# An antibody against a bacterial nucleoside phosphorylase

## The covered surface

The antibody covers a patch of short strands and connecting loops on pyrimidine/purine nucleoside phosphorylase from Anaeromyxobacter sp., where acidic side chains lie among aromatic ones.

Target: MNDRPRPCSNPAMLKHNTYFEGGVQSVGFERNGRRHTVGVVDAGEFHFATDAAERMTVVSGELWAKLPGEAAFRPFASGTVFEVPAKSGFEVKALAPAAYLCEFL

Starting antibody Fv: VH: QVQLQESGPGLVKPSETLSLTCTVSGFSIELNGMHWVRQAPGKGLEWLGVIRGSGSTLYNTPFTSRLTISVDTSKNQFSLKLSSVTAADTAVYYCARREGSLYFHWGQGTLVTVSS VL: EIVLTQSPDFQSVTPKEKVTITCRASQSVGSNLHWYQQKPDQSPKLLIKHATTLQSGIPSRFSGSGSGTDFTLTINSLEAEDAATYYCQQNNGASVTFGQGTKLEIK

Structure prediction before any mutation:
């Protein structure tokens, strides 16, 4: 059994998550059998770990991400998408609060 | 190179307000979170709280009624006020910043003694 | 609040031996666990970030392992300069917490 801090251990309930001393906050839900979170990244730099592969869609603002195997941050504007492999991680940077959708694949 | 330097009175009387300033150089406060951590003599590390570049604050639960962290970005300074102090607040106070992957870069620390 | 419990609290060790310090989190912190060394009258010094990544400038005898709730700091061949107190720190939850510390002394 995974003991990850996942948005919801009961699929019928919304789950508010607070990470990094409030620097990242999200609400989790399920849709079409797939876990989702919608979140906001405050200004700052954060390390996310992945268990399942994740698809990140930037909803509002801009996120910079340093993806596995890459040497530098790349910018992702609103409406753009990036994916991160399972059992991996990535660095995220925001210069101002930015919103995202995360789909667990 | 990042430098963090705490300053303020080393002695504070019980029931008064402990007030410290951290002067920062080598980076801009607006992007990184700025933290206060303390360590009572012979004891472990205790996180007090953070102010983020947005101006948002979060305080450790025991301190929510007594603690204020603020920032002056034009001077690259941030500050700590802890009201109604007792001898239990005697500690080395560290300012620290979180960089990137959420580890701390620490100042040298300053001892504050609460005594009459 | 995520509580971090280190083991042991205290250990007296011989140079050249392998030392293992554990940190157990009350709930998962993923890989957002970091290790610090603190010598008397000094600020903490980062050793290991993100559970396993050795900080630049830290000797390769230090290593970290684990994820989720169970983490280990290892010193593969202890040197006299490694006498210090070691702390784990998490910042995956709403607040930062530290383990209670593990003090290593040289025999």
């Amino acid at each position: 059994m995974n003991d990850r801090p996942r948005p919801c251990s009961n699929p019928a309930m919304l789950k508010h998550n607070t990470y990094f001393e409030g620097g990242v906050q999200s609400v989790g839900f399920e849709r079409n059998g797939r876990r989702h979170t919608v979140g906001v990244v405050d200004a700052g730099e954060f390390h996310f770990a992945t268990d399942a592969a994740e698809r990140m869609t930037v909803v509002s603002g801009e996120l910079w991400a340093k993806l596995p195997g890459e040497a530098a941050f790349r910018p992702f504007a609103s409406g753009t998408v990036f994916e991160v492999p399972a059992k991996s991680g990535f660095e995220v940077k925001a210069l101002a609060p930015a919103a995202y959708l995360c789909e667990f694949l | 190179q990042v430098q963090l330097q705490e300053s303020g009175p080393g002695l504070v009387k019980p029931s008064e307000t402990l007030s410290l300033t951290c002067t920062v150089s080598g980076f801009s406060i607006e992007l990184n979170g700025m933290h206060w951590v303390r360590q009572a003599p012979g004891k472990g590390l205790e996180w007090l709280g953070v102010i983020r570049g947005s101006g948002s604050t979060l305080y450790n639960t025991p301190f929510t009624s007594r603690l204020t962290i603020s920032v002056d970005t034009s001077k690259n300074q941030f500050s700590l006020k802890l009201s109604s102090v007792t001898a239990a607040d005697t500690a080395v106070y560290y300012c620290a910043r979180r960089e990137g992957s959420l580890y701390f870069h620490w100042g040298q620390g300053t001892l504050v003694t609460v005594s009459s | 609040e995520i509580v971090l419990t280190q083991s042991p609290d205290f250990q007296s060790v011989t140079p050249k031996e392998k030392v293992t310090i554990t940190c157990r989190a009350s709930q998962s912190v993923g890989s957002n666990l970091h290790w610090y060394q603190q010598k008397p009258d000094q600020s903490p010094k980062l050793l290991i970030k993100h559970a396993t990544t050795l900080q630049s400038g830290i000797p390769s005898r230090f290593s970290g392992s684990g994820s989720g709730t169970d983490f280990t700091l290892t010193i593969n061949s202890l040197e006299a300069e490694d006498a210090a107190t070691y702390y784990c720190q998490q910042n995956n939850g709403a607040s930062v917490t530290f383990g209670q510390g593990t003090k290593l002394e040289i025999k």

Numbering runs sequentially along each chain rather than following an antibody scheme. Antibody residues are marked heavy or light, and all others belong to the target. Every structure, gain, loss and neutral result here is a computational estimate, not a measurement. Each step modifies the current lead, initially the starting antibody.

## The CDR3 loops

Problem 1. Is the predicted effect of heavy S101->A on affinity positive, negative, or null?

Solution. Null, so the current lead stays. Alanine removes this CDR-H3 residue's hydrogen bond to E91, while light A94 gains a backbone bond to T18 that may compensate.

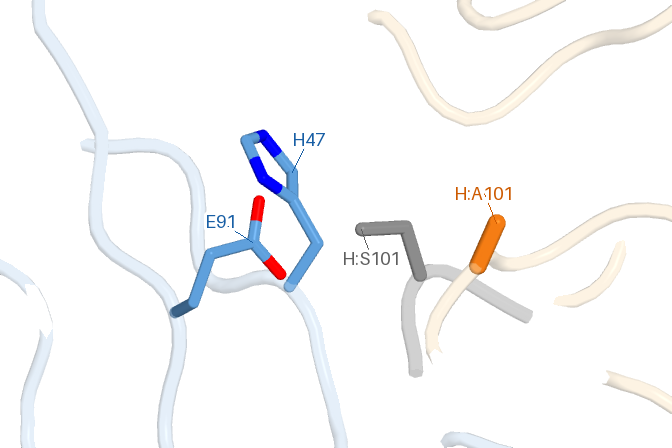
Heavy S101->A beside H47 and E91, with the old side chain gray, the new one orange and target residues blue. In every panel, a dashed line is a polar contact in that particular model; the text counts only contacts that most of the models share.

Problem 2. Predict the direction in which light V96->L shifts affinity.

Solution. Neither direction; modelled affinity holds, and valine stays. Both side chains lie against E21 from CDR-L3, and new hydrogen bonds elsewhere bring no clear benefit.

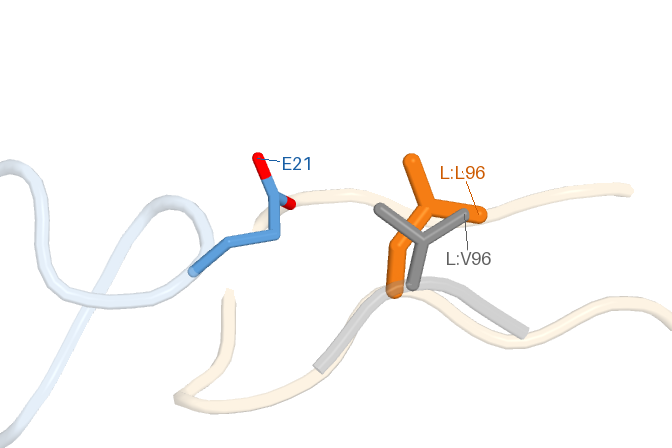
Light V96->L beside E21.

Problem 3. Assume heavy R98->N is introduced. Is binding predicted to drop?

Solution. No, it is predicted to stay level, and arginine remains. CDR-H3 loses its salt bridge to E21, but heavy V50 and light N91 now meet that glutamate. The charge pair seems dispensable.

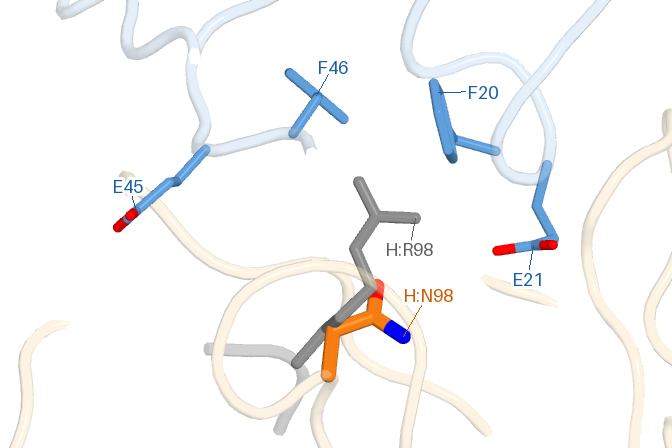
Heavy R98->N with F20, E21, E45 and F46.

## The edges and CDR-H2

Problem 4. Classify predicted binding after heavy L31->T + light A94->G as increased, decreased, or unchanged.

Solution. Unchanged, and neither is kept. Beforehand, the CDR-H1 leucine touches G44 and L95, and the CDR-L3 alanine touches T18. The new arrangement is too uncertain to interpret.

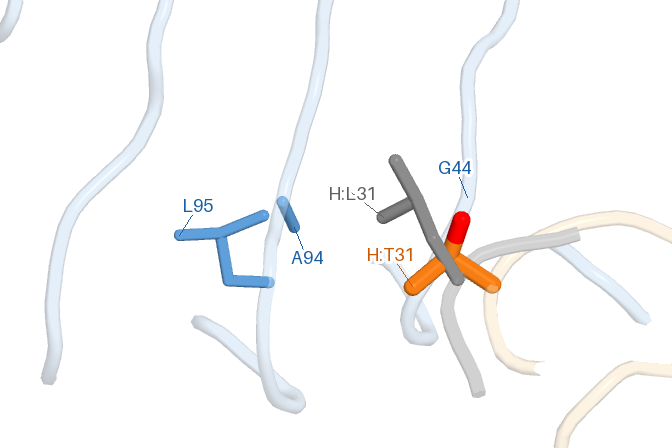
Heavy L31->T near target G44, A94 and L95.

Problem 5. Is heavy R52->H expected to favour binding or disfavour it?

Solution. Neither, it seems, so arginine stays. Histidine gives up this CDR-H2 position's salt bridge to D42, but preserves the hydrogen bond to the E21 backbone and rests against G22 and G23.

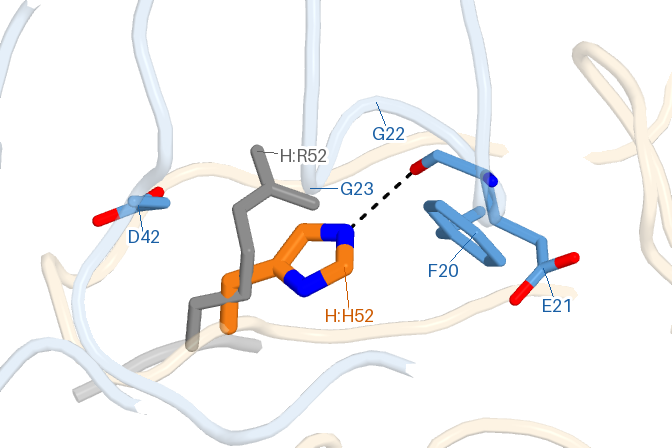
Heavy R52->H with F20 through G23 and D42.

Problem 6. Is the computed effect of heavy R52->N on affinity positive, negative, or null?

Solution. Negative, and it is discarded. Arginine reaches E21, G22 and D42, whereas asparagine cannot be placed reliably. Since histidine is tolerated, lost size may matter more than lost charge.

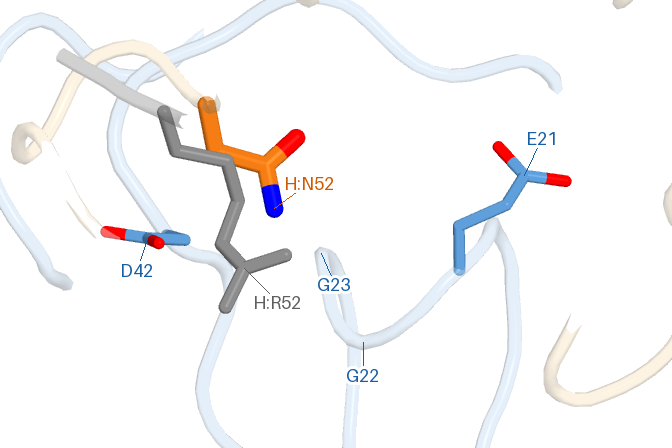
Heavy R52->N with E21, G22, G23 and D42.

## Around the F20 and E21 loop

Problem 7. Predict which way light G93->S moves affinity.

Solution. Neither way; computed affinity is similar, and glycine stays. This CDR-L3 position keeps its backbone hydrogen bond to E21 and loses the one to F20. Light N91 bonds to F20 instead, perhaps offsetting the loss.

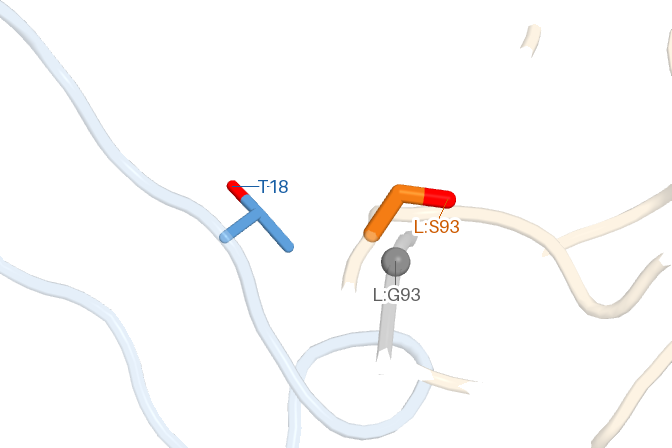
Light G93->S near T18.

Problem 8. Assume heavy S101->A + light V96->M are introduced. Is binding predicted to drop?

Solution. No, it is predicted to rise, and both enter the current lead. Alanine trades the E91 hydrogen bond for faint contacts, and methionine meets E21 as valine does. Light N91 and light A94 gain backbone bonds to F20 and T18, respectively. Alanine alone is neutral, which suggests that the flexible methionine helps, by itself or in combination.

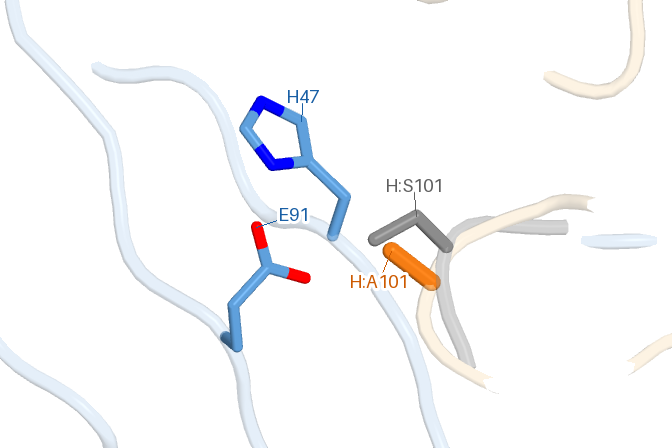
Heavy S101->A with H47 and E91.

Problem 9. Classify predicted binding after heavy L58->F + heavy A101->S + light S95->Y as increased, decreased, or unchanged.

Solution. Increased, and all three carry forward. In CDR-H2, phenylalanine extends leucine's E21 contact to T18 and G22. The restored serine bonds to E91 again and nestles against E45, F46 and H47. Light position 95 only grazes E21 before and after. Broader coverage may explain the gain, but no single replacement can take the credit.

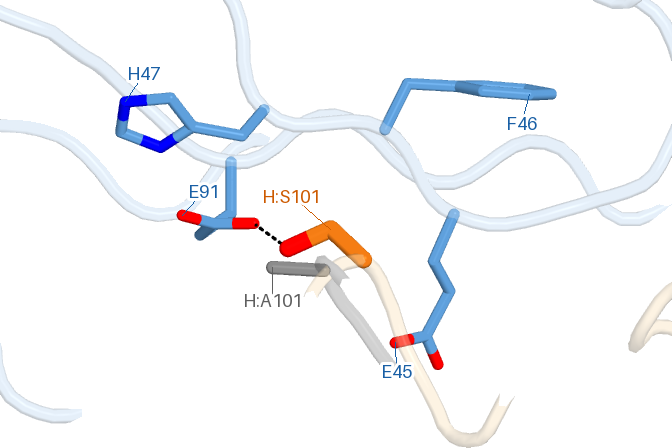
Heavy A101->S with E45, F46, H47 and E91.

Problem 10. Does light N92->Y favour or disfavour modelled binding?

Solution. It favours it slightly and joins the current lead. The CDR-L3 backbone bond to F20 persists, while tyrosine adds contact with Y19 and F20. A ring plausibly suits these aromatic neighbours better than a small amide.

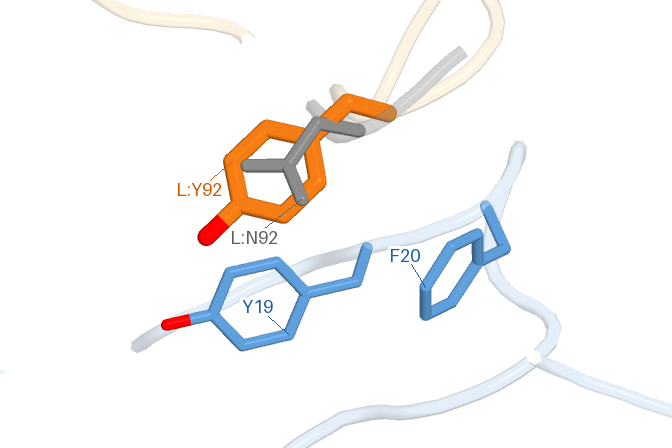
Light N92->Y beside Y19 and F20.

## The flanks at L95 and T18

Problem 11. Is the predicted effect of heavy L31->I on affinity positive, negative, or null?

Solution. Null, so leucine stays. Isoleucine retains the L95 contact and adds G44 and K93, while heavy N32 loses its hydrogen bond to the E45 backbone. These changes may cancel.

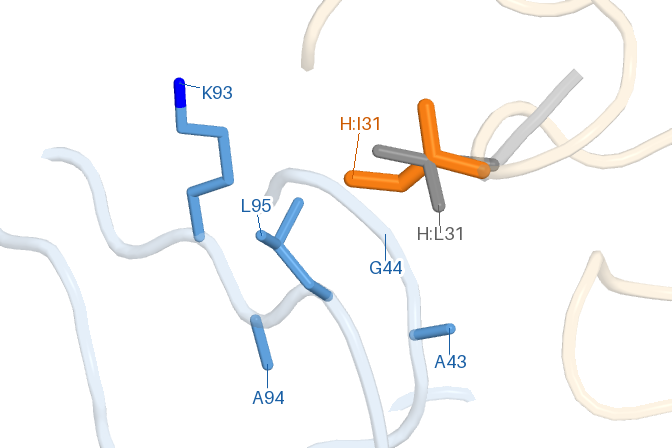
Heavy L31->I near target A43, G44, K93, A94 and L95.

Problem 12. Predict the direction in which heavy H35->N + heavy F58->Q shifts affinity.

Solution. Neither direction in the model, and the current lead stands. Asparagine loses the CDR-H1 histidine's contact with E21, and glutamine touches E21 without reaching T18 or G22. A regained salt bridge from heavy R52 to D42 may partly compensate.

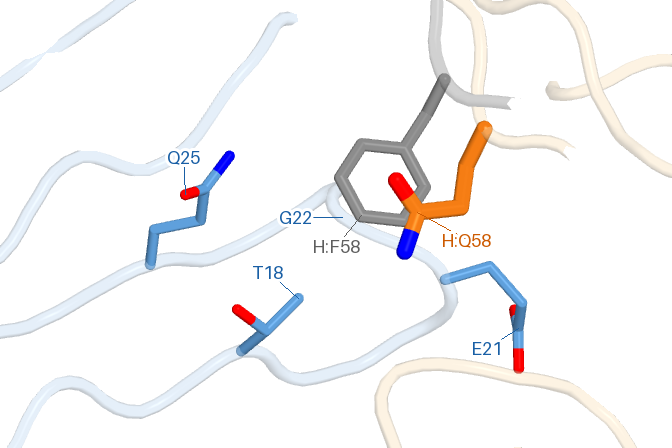
Heavy F58->Q with T18, E21, G22 and Q25.

Problem 13. Suppose heavy F58->N + light A94->K are introduced. Is binding predicted to drop?

Solution. Yes, it is predicted to drop, and neither is kept. Asparagine bonds to the E21 backbone but surrenders T18 and G22. Lysine stays against T18 and adds a backbone bond there. Losing the ring or enlarging the alanine could be responsible, and this step cannot separate them.

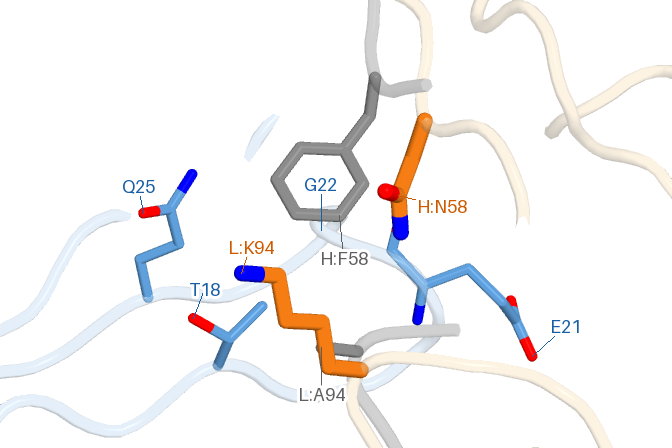
Heavy F58->N + light A94->K with T18, E21, G22 and Q25.

Problem 14. Classify predicted binding after light A94->H as increased, decreased, or unchanged.

Solution. Decreased, so alanine stays. Histidine adds a hydrogen bond to the existing T18 contact, but light Y92 no longer lies against F20, and heavy-chain hydrogen bonds to E45 and D42 disappear. The extra bulk may disturb the wider fit.

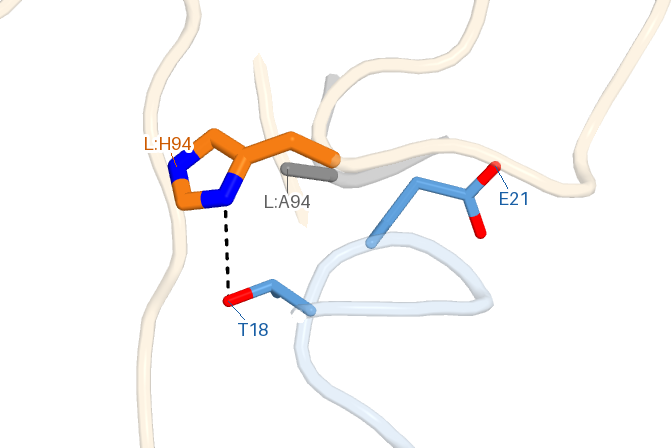
Light A94->H beside T18 and E21.

Problem 15. Is heavy L31->V + heavy F58->N + light A94->S expected to favour binding or disfavour it?

Solution. It is expected to disfavour it, and the set is dropped. Valine keeps L95 and adds A43, serine keeps T18, and asparagine again exchanges broad contact for a bond to the E21 backbone. Both sets containing heavy N58 fare worse, making it a suspect, though it is never tested alone.

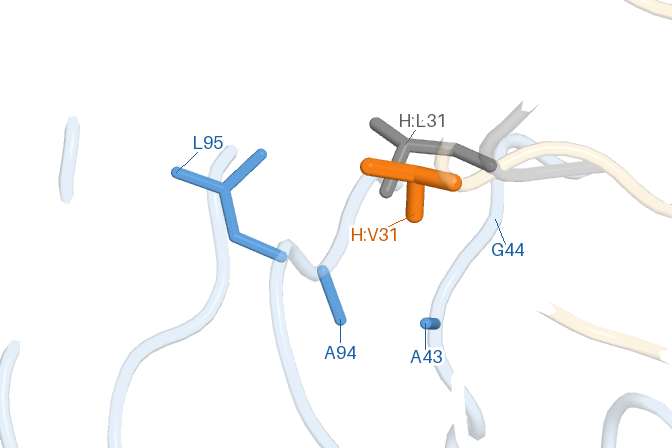
Heavy L31->V near target A43, G44, A94 and L95.

## CDR-H3 between E21 and H47

Problem 16. Is the computed effect of heavy R98->Y on affinity positive, negative, or null?

Solution. Slightly positive, and tyrosine enters the current lead. The E21 salt bridge disappears, tyrosine finds no lasting target partner, and heavy N32 loses its bond to E45. The contacts do not explain this gain.

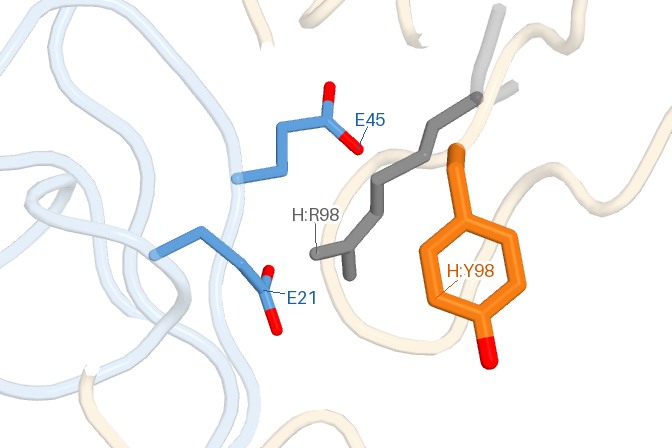
Heavy R98->Y with E21 and E45.

Problem 17. Predict how heavy L102->S + heavy Y103->F + light M96->V shifts affinity.

Solution. Predicted affinity stays about level, so none is adopted. Serine gives up leucine's E45 contact and merely brushes H47, while heavy N32 picks up E45. Neither ring at heavy position 103 steadily engages the target, and valine meets E21 as methionine does.

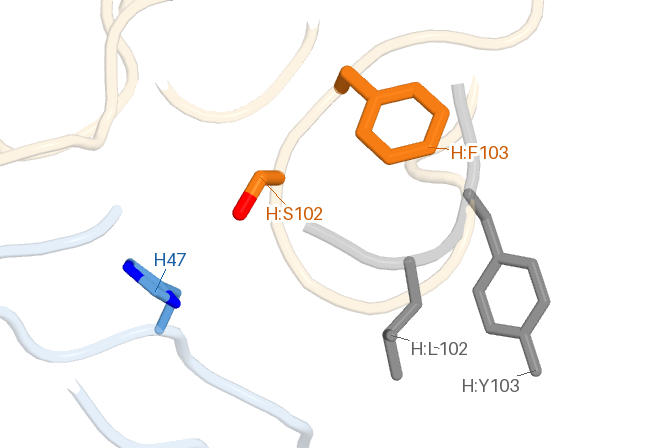
Heavy L102->S + heavy Y103->F near H47, with the old antibody overlaid on the new pose.

## The whole interface

The best design comes from step 16 and carries heavy L58->F + heavy R98->Y + light N92->Y + light S95->Y + light V96->M. It is predicted to bind far better than the start, with moderate confidence in the modelled interface.

Final antibody: VH: QVQLQESGPGLVKPSETLSLTCTVSGFSIELNGMHWVRQAPGKGLEWLGVIRGSGSTFYNTPFTSRLTISVDTSKNQFSLKLSSVTAADTAVYYCARYEGSLYFHWGQGTLVTVSS VL: EIVLTQSPDFQSVTPKEKVTITCRASQSVGSNLHWYQQKPDQSPKLLIKHATTLQSGIPSRFSGSGSGTDFTLTINSLEAEDAATYYCQQNYGAYMTFGQGTKLEIK

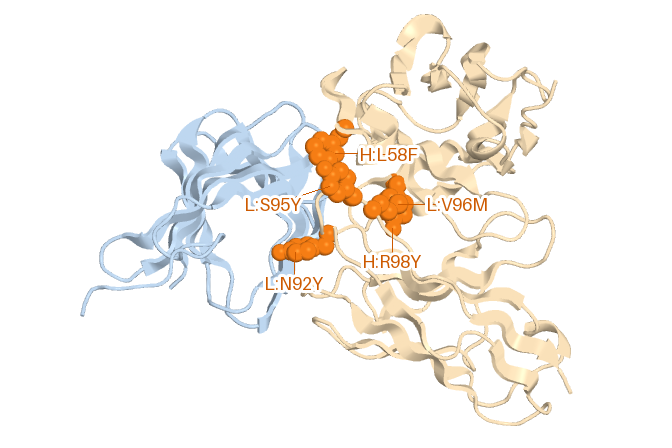
The final complex, with the target pale blue, the antibody pale orange and side chains that differ from the start as orange spheres.

The predictions favour a binder that surrounds the stretch from T18 to G23. Light Y92, light G93 and light A94 hold it through backbone hydrogen bonds, while heavy H35, heavy W47, heavy F58 and light M96 enclose E21. Nearby, the small hydroxyl side chains of heavy S54 and heavy S101 bond to D42 and E91, although the latter bond is dispensable.

The preferred side chains are an aromatic at light 92, a small alanine at light 94, and arginine or histidine at heavy 52. Phenylalanine at heavy 58 and methionine at light 96 belong to favourable combinations, though each can be replaced within a neutral one. E21 appears to need no positive partner at heavy 98, where tyrosine does slightly better.

The predictions argue against asparagine at heavy 52, histidine at light 94 and, less certainly, asparagine at heavy 58 or lysine at light 94. On this surface, an added hydrogen bond does not appear to make up for a poorer fit around the loop.